Biochemist: The target is the very-short-patch-repair endonuclease from Pseudomonadota.

Target sequence: MPLISHARALRRGQTDAERALWYHLRGNRLQGHKFRRQHPYGRYILDFVCLEARLVIELDGGQHQGSANDRERDAWLQAQGFKIIRFWNHEVLTQPDAVLERLFAALSPA

Starting minibinder: NQEDEEEEDALYDEYDREMEAYVKALDEIEARGGSDEEAEEVYERQPRAFNRFWEALQERRRRQ

The predicted pose of the binder on its target:
């Protein structure tokens, strides 16, 4: 499937949680970090990524979790040096401050 | 400063151009009914482009 057509379809199908999180990430609003949404990487499409920090954010609707496909993708991304943070859609919608706090921690050096 | 910001923007722009080339390569393979092995090679191009971008970005920031 071509990524250009895929990107168009994904833009039309964005969830409320994706829009809400993007509001906080766009325009370098989170400590100056530049995020991309719906970013192709290998055979996958990343919900959000900060390329400079190698941080991936994935949002889940709670319909299915922990699939073998998810584990394979995560292992491959982690072997590439990425850190992956997942949020439930309801966390983003109802607890945005907690979500942002976790992202601040993930973007800060130890 | 303005010059450092322009240099980083150029790194992002080059990465974006490589991403466009990657998308076109996948579209070409799909259009001609190419094999999974052909697609797998293309999927690996993007991580290599990212690594070049990321290393260049880190090197520039070390000099700041």
């Amino acid at each position: 499937m071509p990524l250009i057509s895929h990107a168009r379809a994904l833009r039309r199908g964005q969830t409320d949680a994706e829009r809400a999180l993007w509001y906080h990430l766009r325009g370098n609003r989170l400590q100056g970090h530049k995020f991309r949404r719906q970013h192709p990487y290998g055979r996958y499409i990343l919900d959000f990524v900060c390329l400079e920090a190698r941080l991936v954010i994935e949002l889940d609707g709670g319909q299915h979790q922990g699939s073998a496909n998810d584990r394979e993708r995560d292992a491959w991304l982690q072997a590439q040096g990425f850190k992956i943070i997942r949020f439930w859609n309801h966390e983003v919608l109802t607890q945005p401050d907690a979500v942002l706090e976790r992202l601040f921690a993930a973007l800060s050096p130890a | 400063n303005q010059e450092d910001e322009e240099e980083e923007d150029a790194l992002y722009d080059e990465y974006d151009r490589e991403m466009e080339a990657y998308v076109k390569a996948l579209d070409e393979i799909e259009a001609r009914g190419g094999s999974d092995e052909e697609a797998e090679e293309v999927y690996e191009r993007q991580p290599r482009a990212f690594n070049r971008f990321w290393e260049a970005l880190q090197e520039r920031r070390r000099r700041q």

Structural biologist: All structures and binding outcomes here are computed predictions, not measurements.

Biochemist: Is glutamate in place of the binder's Tyr15 neutral for binding?

Structural biologist: No, it's predicted to be very detrimental. Tyr15, in the first helix, hydrogen-bonds to target His39 and packs against His39 and Leu51. With glutamate, no reliable pose emerges, perhaps because that ring packing is missing.

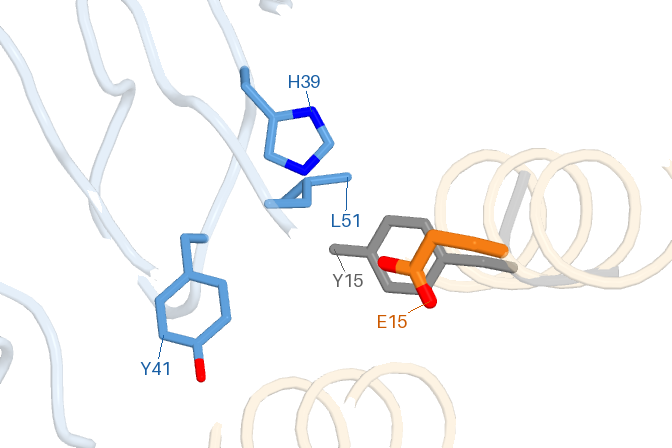
Glutamate in place of Tyr15, overlaid on the earlier pose, with the old side chain gray, the new orange, and target His39, Tyr41 and Leu51 blue. These views use one predicted model apiece and draw its polar contacts as dashes; the discussion ignores those that don't recur across predictions.

Biochemist: Does that same edit, plus proline in place of Arg61, strengthen or weaken the complex?

Structural biologist: It greatly weakens the predicted complex. Placement is again uncertain, and the arginine that salt-bridged target Glu52 is gone too. The starting design remains our baseline.

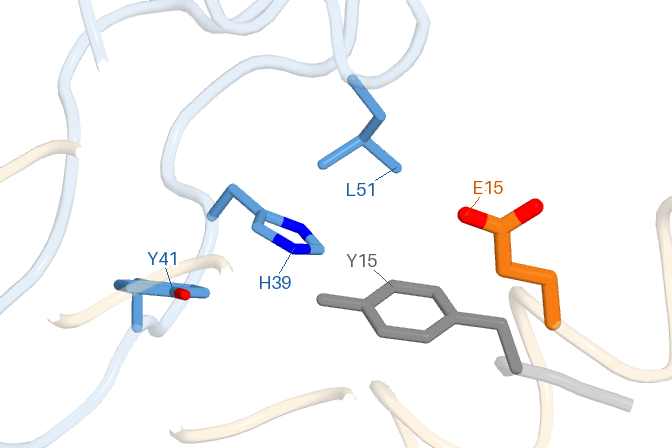
Glutamate in place of Tyr15, overlaid on the earlier pose beside target His39, Tyr41 and Leu51.

Biochemist: How does glutamine in place of Met19 look?

Structural biologist: Promising: predicted binding improves. Methionine rests against target His39 and Pro40. Glutamine keeps the His39 contact and hydrogen-bonds to Pro40's backbone, which may explain the gain. This becomes the baseline.

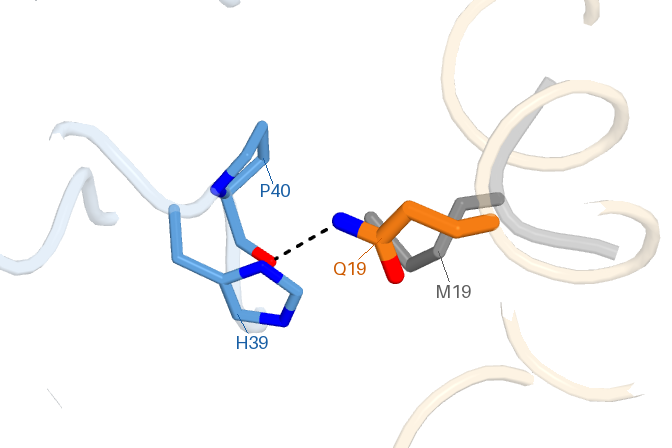
Glutamine in place of Met19, beside target His39 and Pro40.

Biochemist: Claim: phenylalanine in place of Tyr15, isoleucine in place of Ala39 and tyrosine in place of Phe50 beat the baseline. Agree or disagree?

Structural biologist: Disagree; predicted binding is far worse, with no dependable pose. Position 15 loses its hydrogen-bonding hydroxyl, while another hydroxyl enters where Phe50 nestles among target Tyr41, Leu51, Arg54 and Phe82. Ala39 only grazes target Leu3. Any of these edits could be responsible.

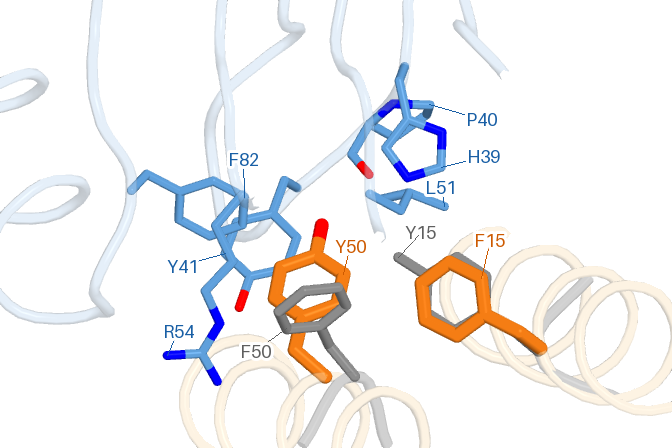
Tyrosine in place of Phe50 and phenylalanine in place of Tyr15, overlaid on the earlier pose near target His39, Tyr41 and Leu51.

Biochemist: Are alanine in place of Glu37 and glycine in place of Gln46 neutral together?

Structural biologist: No, they're predicted to help, and both carry forward. Position 37 has no stable target contact either way, and glycine loses most of Gln46's packing against target Tyr41. The benefit may be indirect: binder Gln19 gains a hydrogen bond to target His39, while binder Ile29 and Tyr43 now meet target Leu3 and His6, respectively.

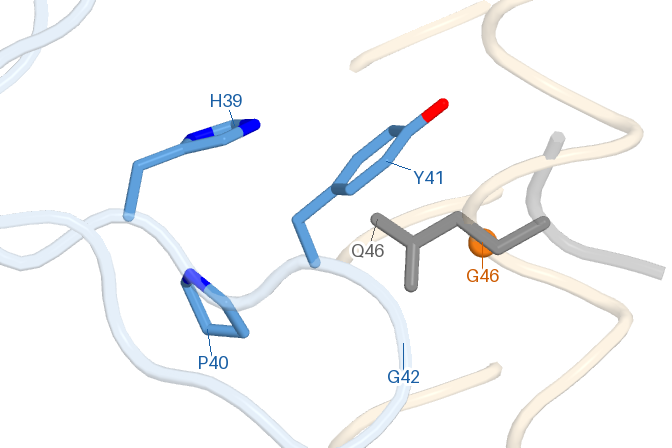
Glycine in place of Gln46, near target Tyr41 and Gly42.

Biochemist: Do phenylalanine in place of Gln19, arginine in place of Glu30 and isoleucine in place of Phe50 strengthen or weaken the complex?

Structural biologist: They weaken it sharply in the prediction, leaving placement unresolved. Glu30 only brushes the target, but Gln19's hydrogen bonds and Phe50's ring disappear together, so their effects can't be separated.

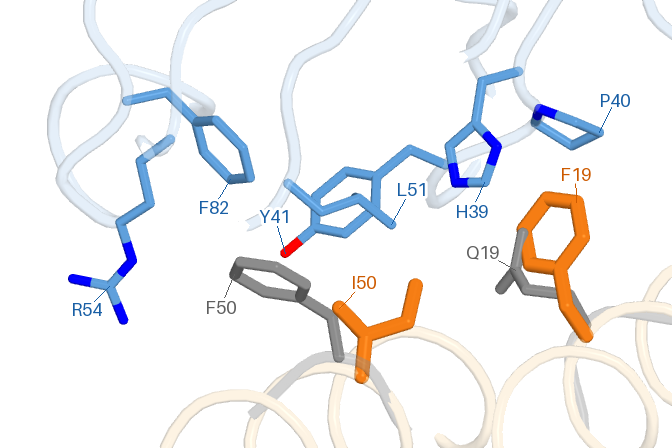
Isoleucine in place of Phe50 and phenylalanine in place of Gln19, overlaid on the earlier pose near target His39, Pro40 and Phe82.

Biochemist: How do lysine in place of Tyr22 and leucine in place of Phe50 look?

Structural biologist: Poor; modelled binding deteriorates greatly, and the pose changes. Tyr22 hydrogen-bonds to target Gly42's backbone, whereas lysine lands near target Arg11, probably repelling it. Leucine meets target Gln38 instead of Phe50's usual partners.

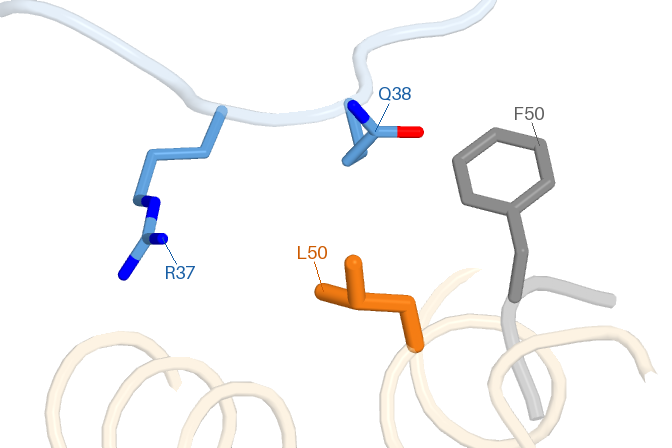
Leucine in place of Phe50, near target Arg37 and Gln38, with the old binder overlaid on the new pose.

Biochemist: Claim: asparagine in place of Gln19, isoleucine in place of Arg48 and tyrosine in place of Trp54 make a better binder. Agree or disagree?

Structural biologist: Agree, it's predicted to bind better, and becomes the baseline. Asparagine loses target His39 but keeps the Pro40 backbone bond. Tyrosine packs against target Glu52 and Arg54, where tryptophan held just Arg54, and position 48 still has no lasting contact. Binder Glu30 gains a hydrogen bond to target Ser5, while binder Tyr43 leaves target His6. No single edit can take the credit.

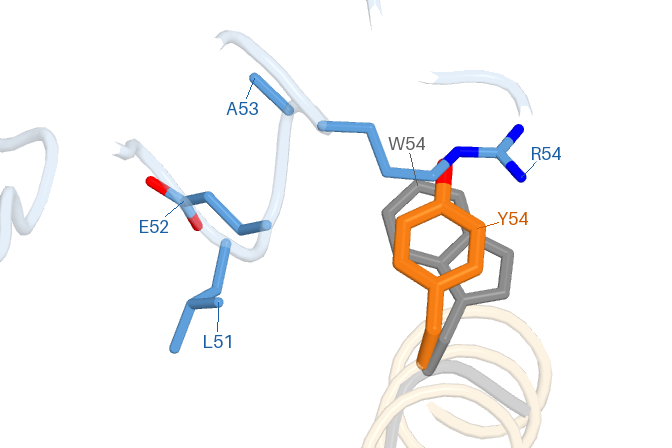
Tyrosine in place of Trp54, beside target Glu52 and Arg54.

Biochemist: Is a step with methionine in place of Tyr22 and histidine in place of Pro47 neutral?

Structural biologist: No, it's computed to be very detrimental, with no convincing pose. Methionine cannot reproduce Tyr22's hydrogen bonds to the target backbone, and histidine may fit poorly where proline meets target Tyr41, Gly42 and Trp76.

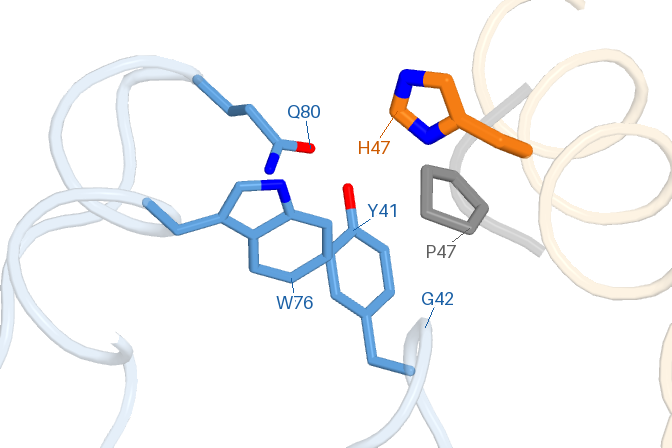
Histidine in place of Pro47, overlaid on the earlier pose beside target Tyr41, Gly42 and Trp76.

Biochemist: Does glutamine in place of Asp27 strengthen or weaken the complex?

Structural biologist: Neither, by prediction, so the baseline stays. Aspartate hydrogen-bonds to target Ser5 and salt-bridges target Arg8. Glutamine holds neither, suggesting those contacts are dispensable.

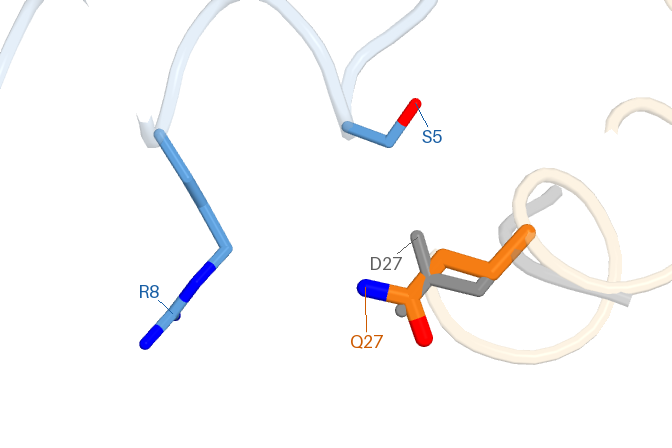
Glutamine in place of Asp27, near target Ser5 and Arg8.

Biochemist: How does tyrosine in place of Ile29 look?

Structural biologist: Poor; expected binding falls steeply, with no trustworthy pose. Ile29 only skims target Leu3, so its contacts don't explain the loss.

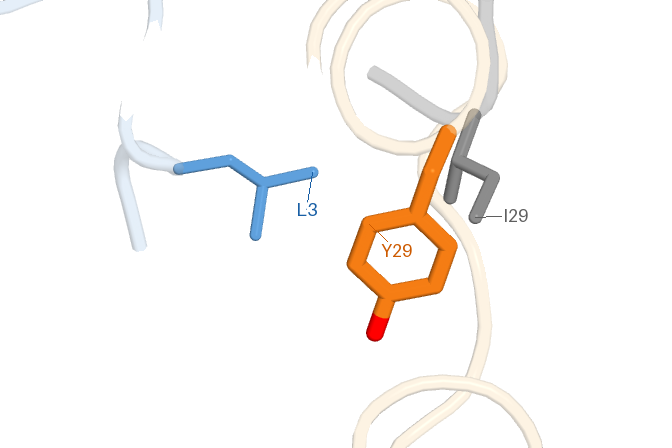
Tyrosine in place of Ile29, overlaid on the earlier pose beside target Leu3.

Biochemist: Claim: phenylalanine in place of Ala39, aspartate in place of Glu40 and asparagine in place of Leu57 improve on the baseline. Agree or disagree?

Structural biologist: Disagree; predicted binding is much worse. Phenylalanine reaches target Pro2, but aspartate loses Glu40's salt bridge to target Arg43, and asparagine keeps little of Leu57's packing against target Glu52. That glutamate also loses binder Tyr54 and now lies near the like-charged binder Glu8, while binder Asp9 parts from target Lys34. The damage may be cumulative.

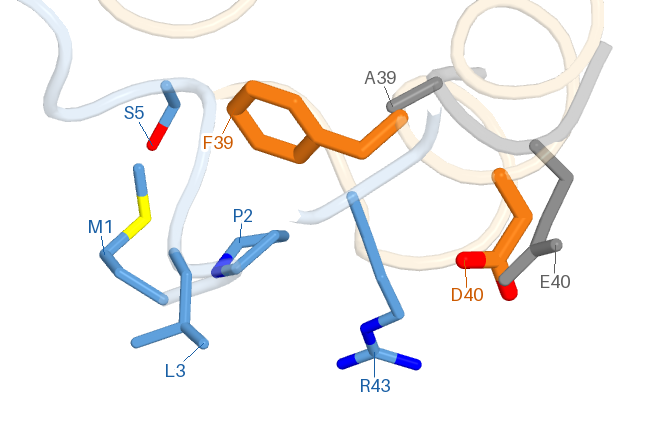
Phenylalanine in place of Ala39 and aspartate in place of Glu40, near target Pro2, Leu3 and Arg43.

Biochemist: Is lysine in place of Leu57 neutral?

Structural biologist: No, it's predicted to be highly detrimental. Although lysine could in principle pair with target Glu52, no reliable pose appears. Leucine's nonpolar packing against that residue seems to suit the site better.

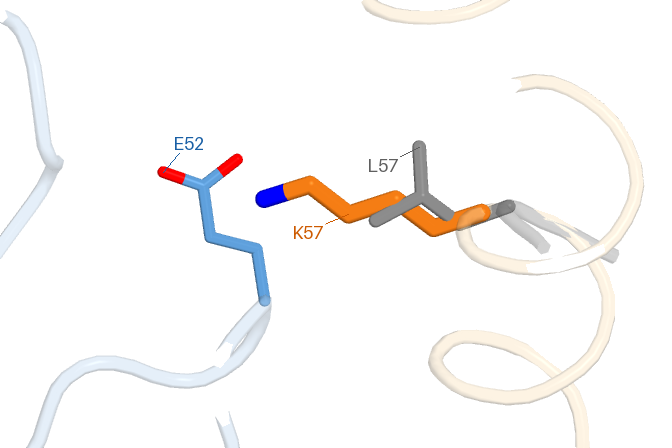
Lysine in place of Leu57, overlaid on the earlier pose beside target Glu52.

Biochemist: Do tryptophan in place of Tyr12 and histidine in place of Leu57 strengthen or weaken the complex?

Structural biologist: They greatly weaken the modelled complex, leaving its arrangement doubtful. Tyr12 normally lies against target Lys34, and Leu57 against target Glu52. Another polar replacement at 57 is suspect, but tryptophan may contribute.

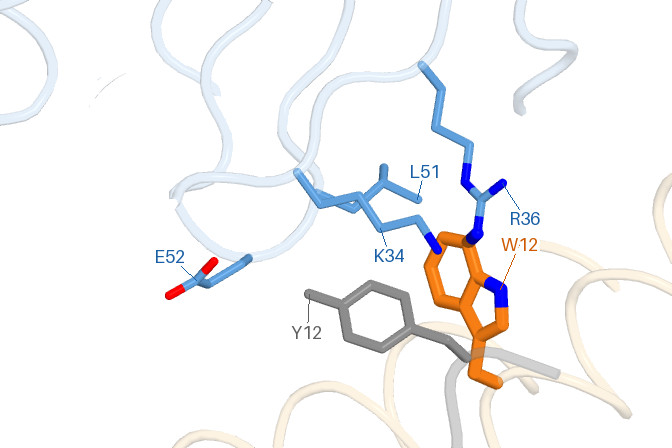
Tryptophan in place of Tyr12, with target Lys34 and Arg36.

Biochemist: How do tyrosine in place of Asp27, threonine in place of Asp36 and glutamine in place of Phe50 look?

Structural biologist: Poor; predicted binding deteriorates severely, without a clear pose. Asp27's contacts appear dispensable and Asp36 hardly reaches the target, so losing Phe50's ring is a plausible cause, though this step doesn't isolate it.

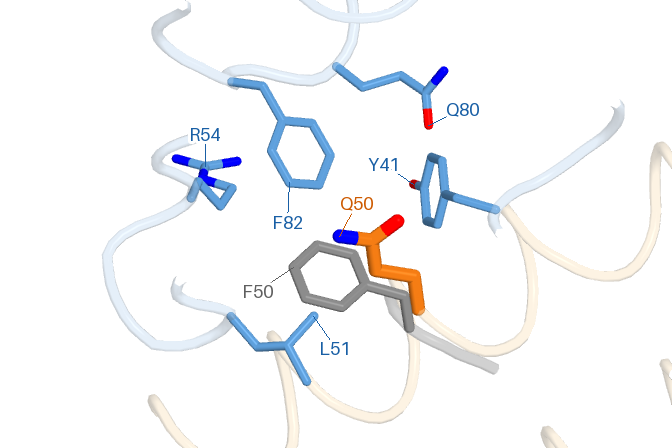
Glutamine in place of Phe50, overlaid on the earlier pose among target Tyr41, Leu51, Arg54 and Phe82.

Biochemist: Claim: leucine in place of Tyr43 makes a better binder. Agree or disagree?

Structural biologist: Disagree; it's predicted to be about equal, and isn't kept. Tyrosine packs against target Gly42 and Arg43, leucine against target Leu3 and Arg43, apparently an even trade.

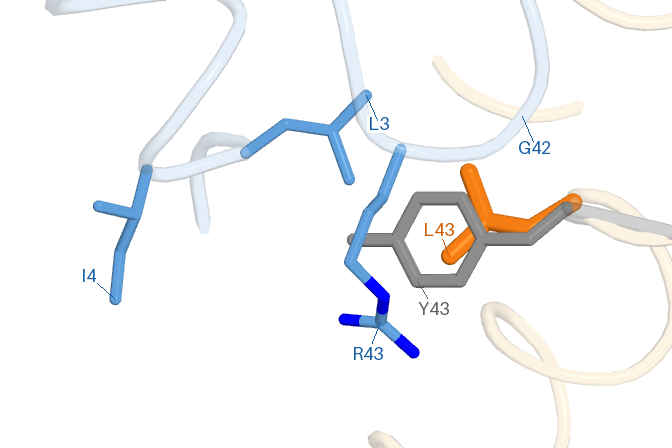
Leucine in place of Tyr43, near target Leu3, Gly42 and Arg43.

Biochemist: Is valine in place of Pro47 neutral?

Structural biologist: No, the predicted harm is large. Proline fits against target Tyr41, Gly42 and Trp76, while valine yields no credible pose. Both are small and nonpolar, so proline's ring or its effect on helix shape probably matters.

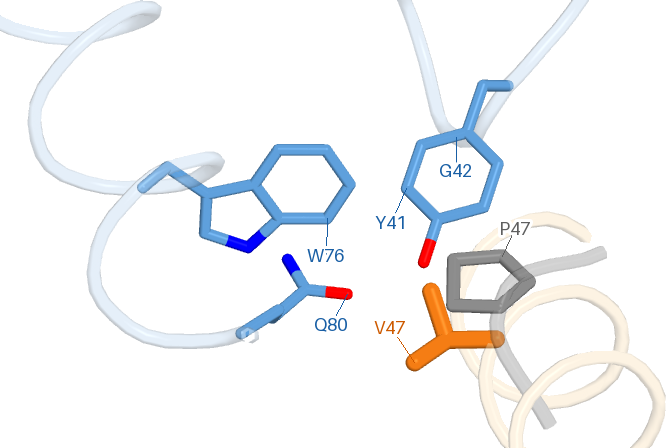
Valine in place of Pro47, overlaid on the earlier pose beside target Tyr41, Gly42 and Trp76.

Biochemist: Does arginine in place of Tyr43 strengthen or weaken the complex?

Structural biologist: Neither, in the prediction, so tyrosine stays. The new arginine still packs against target Gly42 and the target's own Arg43. The adjacent positive charges seem tolerated, as does losing binder Glu30's bond to target Ser5.

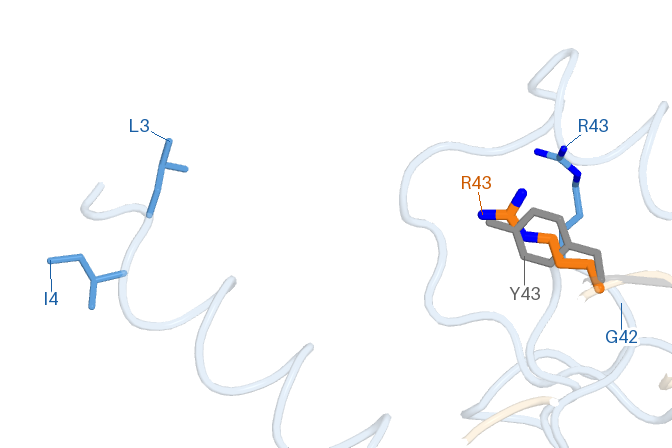
Arginine in place of binder Tyr43, near target Gly42 and Arg43.

Biochemist: Which design is best overall?

Structural biologist: The one from the eighth step, carrying Asn19, Ala37, Gly46, Ile48 and Tyr54. It's predicted to bind far better than the start, with a confidently modelled interface.

Final sequence: NQEDEEEEDALYDEYDRENEAYVKALDEIEARGGSDAEAEEVYERGPIAFNRFYEALQERRRRQ

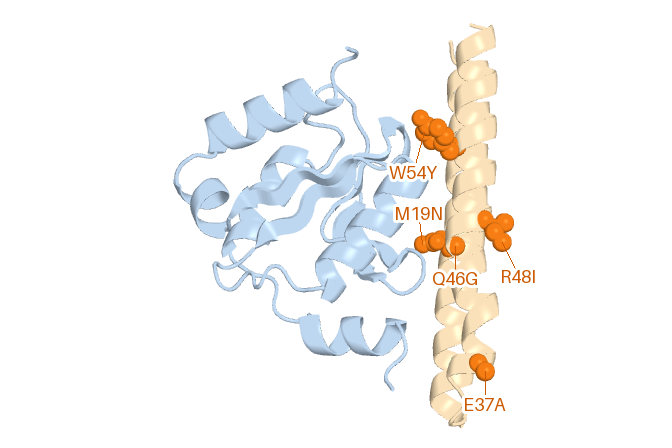
The final complex, with the target pale blue, the binder pale orange and side chains that differ from the start as orange spheres.

Biochemist: What does this target want from a binder?

Structural biologist: The predictions favor tyrosine at binder position 15 against target His39 and Leu51, proline at 47 against target Tyr41, Gly42 and Trp76, and nonpolar leucine at 57 against target Glu52. At 19, they favor an amide that hydrogen-bonds to target Pro40's backbone. The binder's aromatic Tyr22, Phe50 and Tyr54 also look worth keeping, though that evidence comes from combined edits.

Binder positions 27 and 43 tolerate some change. The predictions discourage glutamate at 15, lysine at 57, valine at 47 and tyrosine at 29, even though that last position scarcely contacts the target.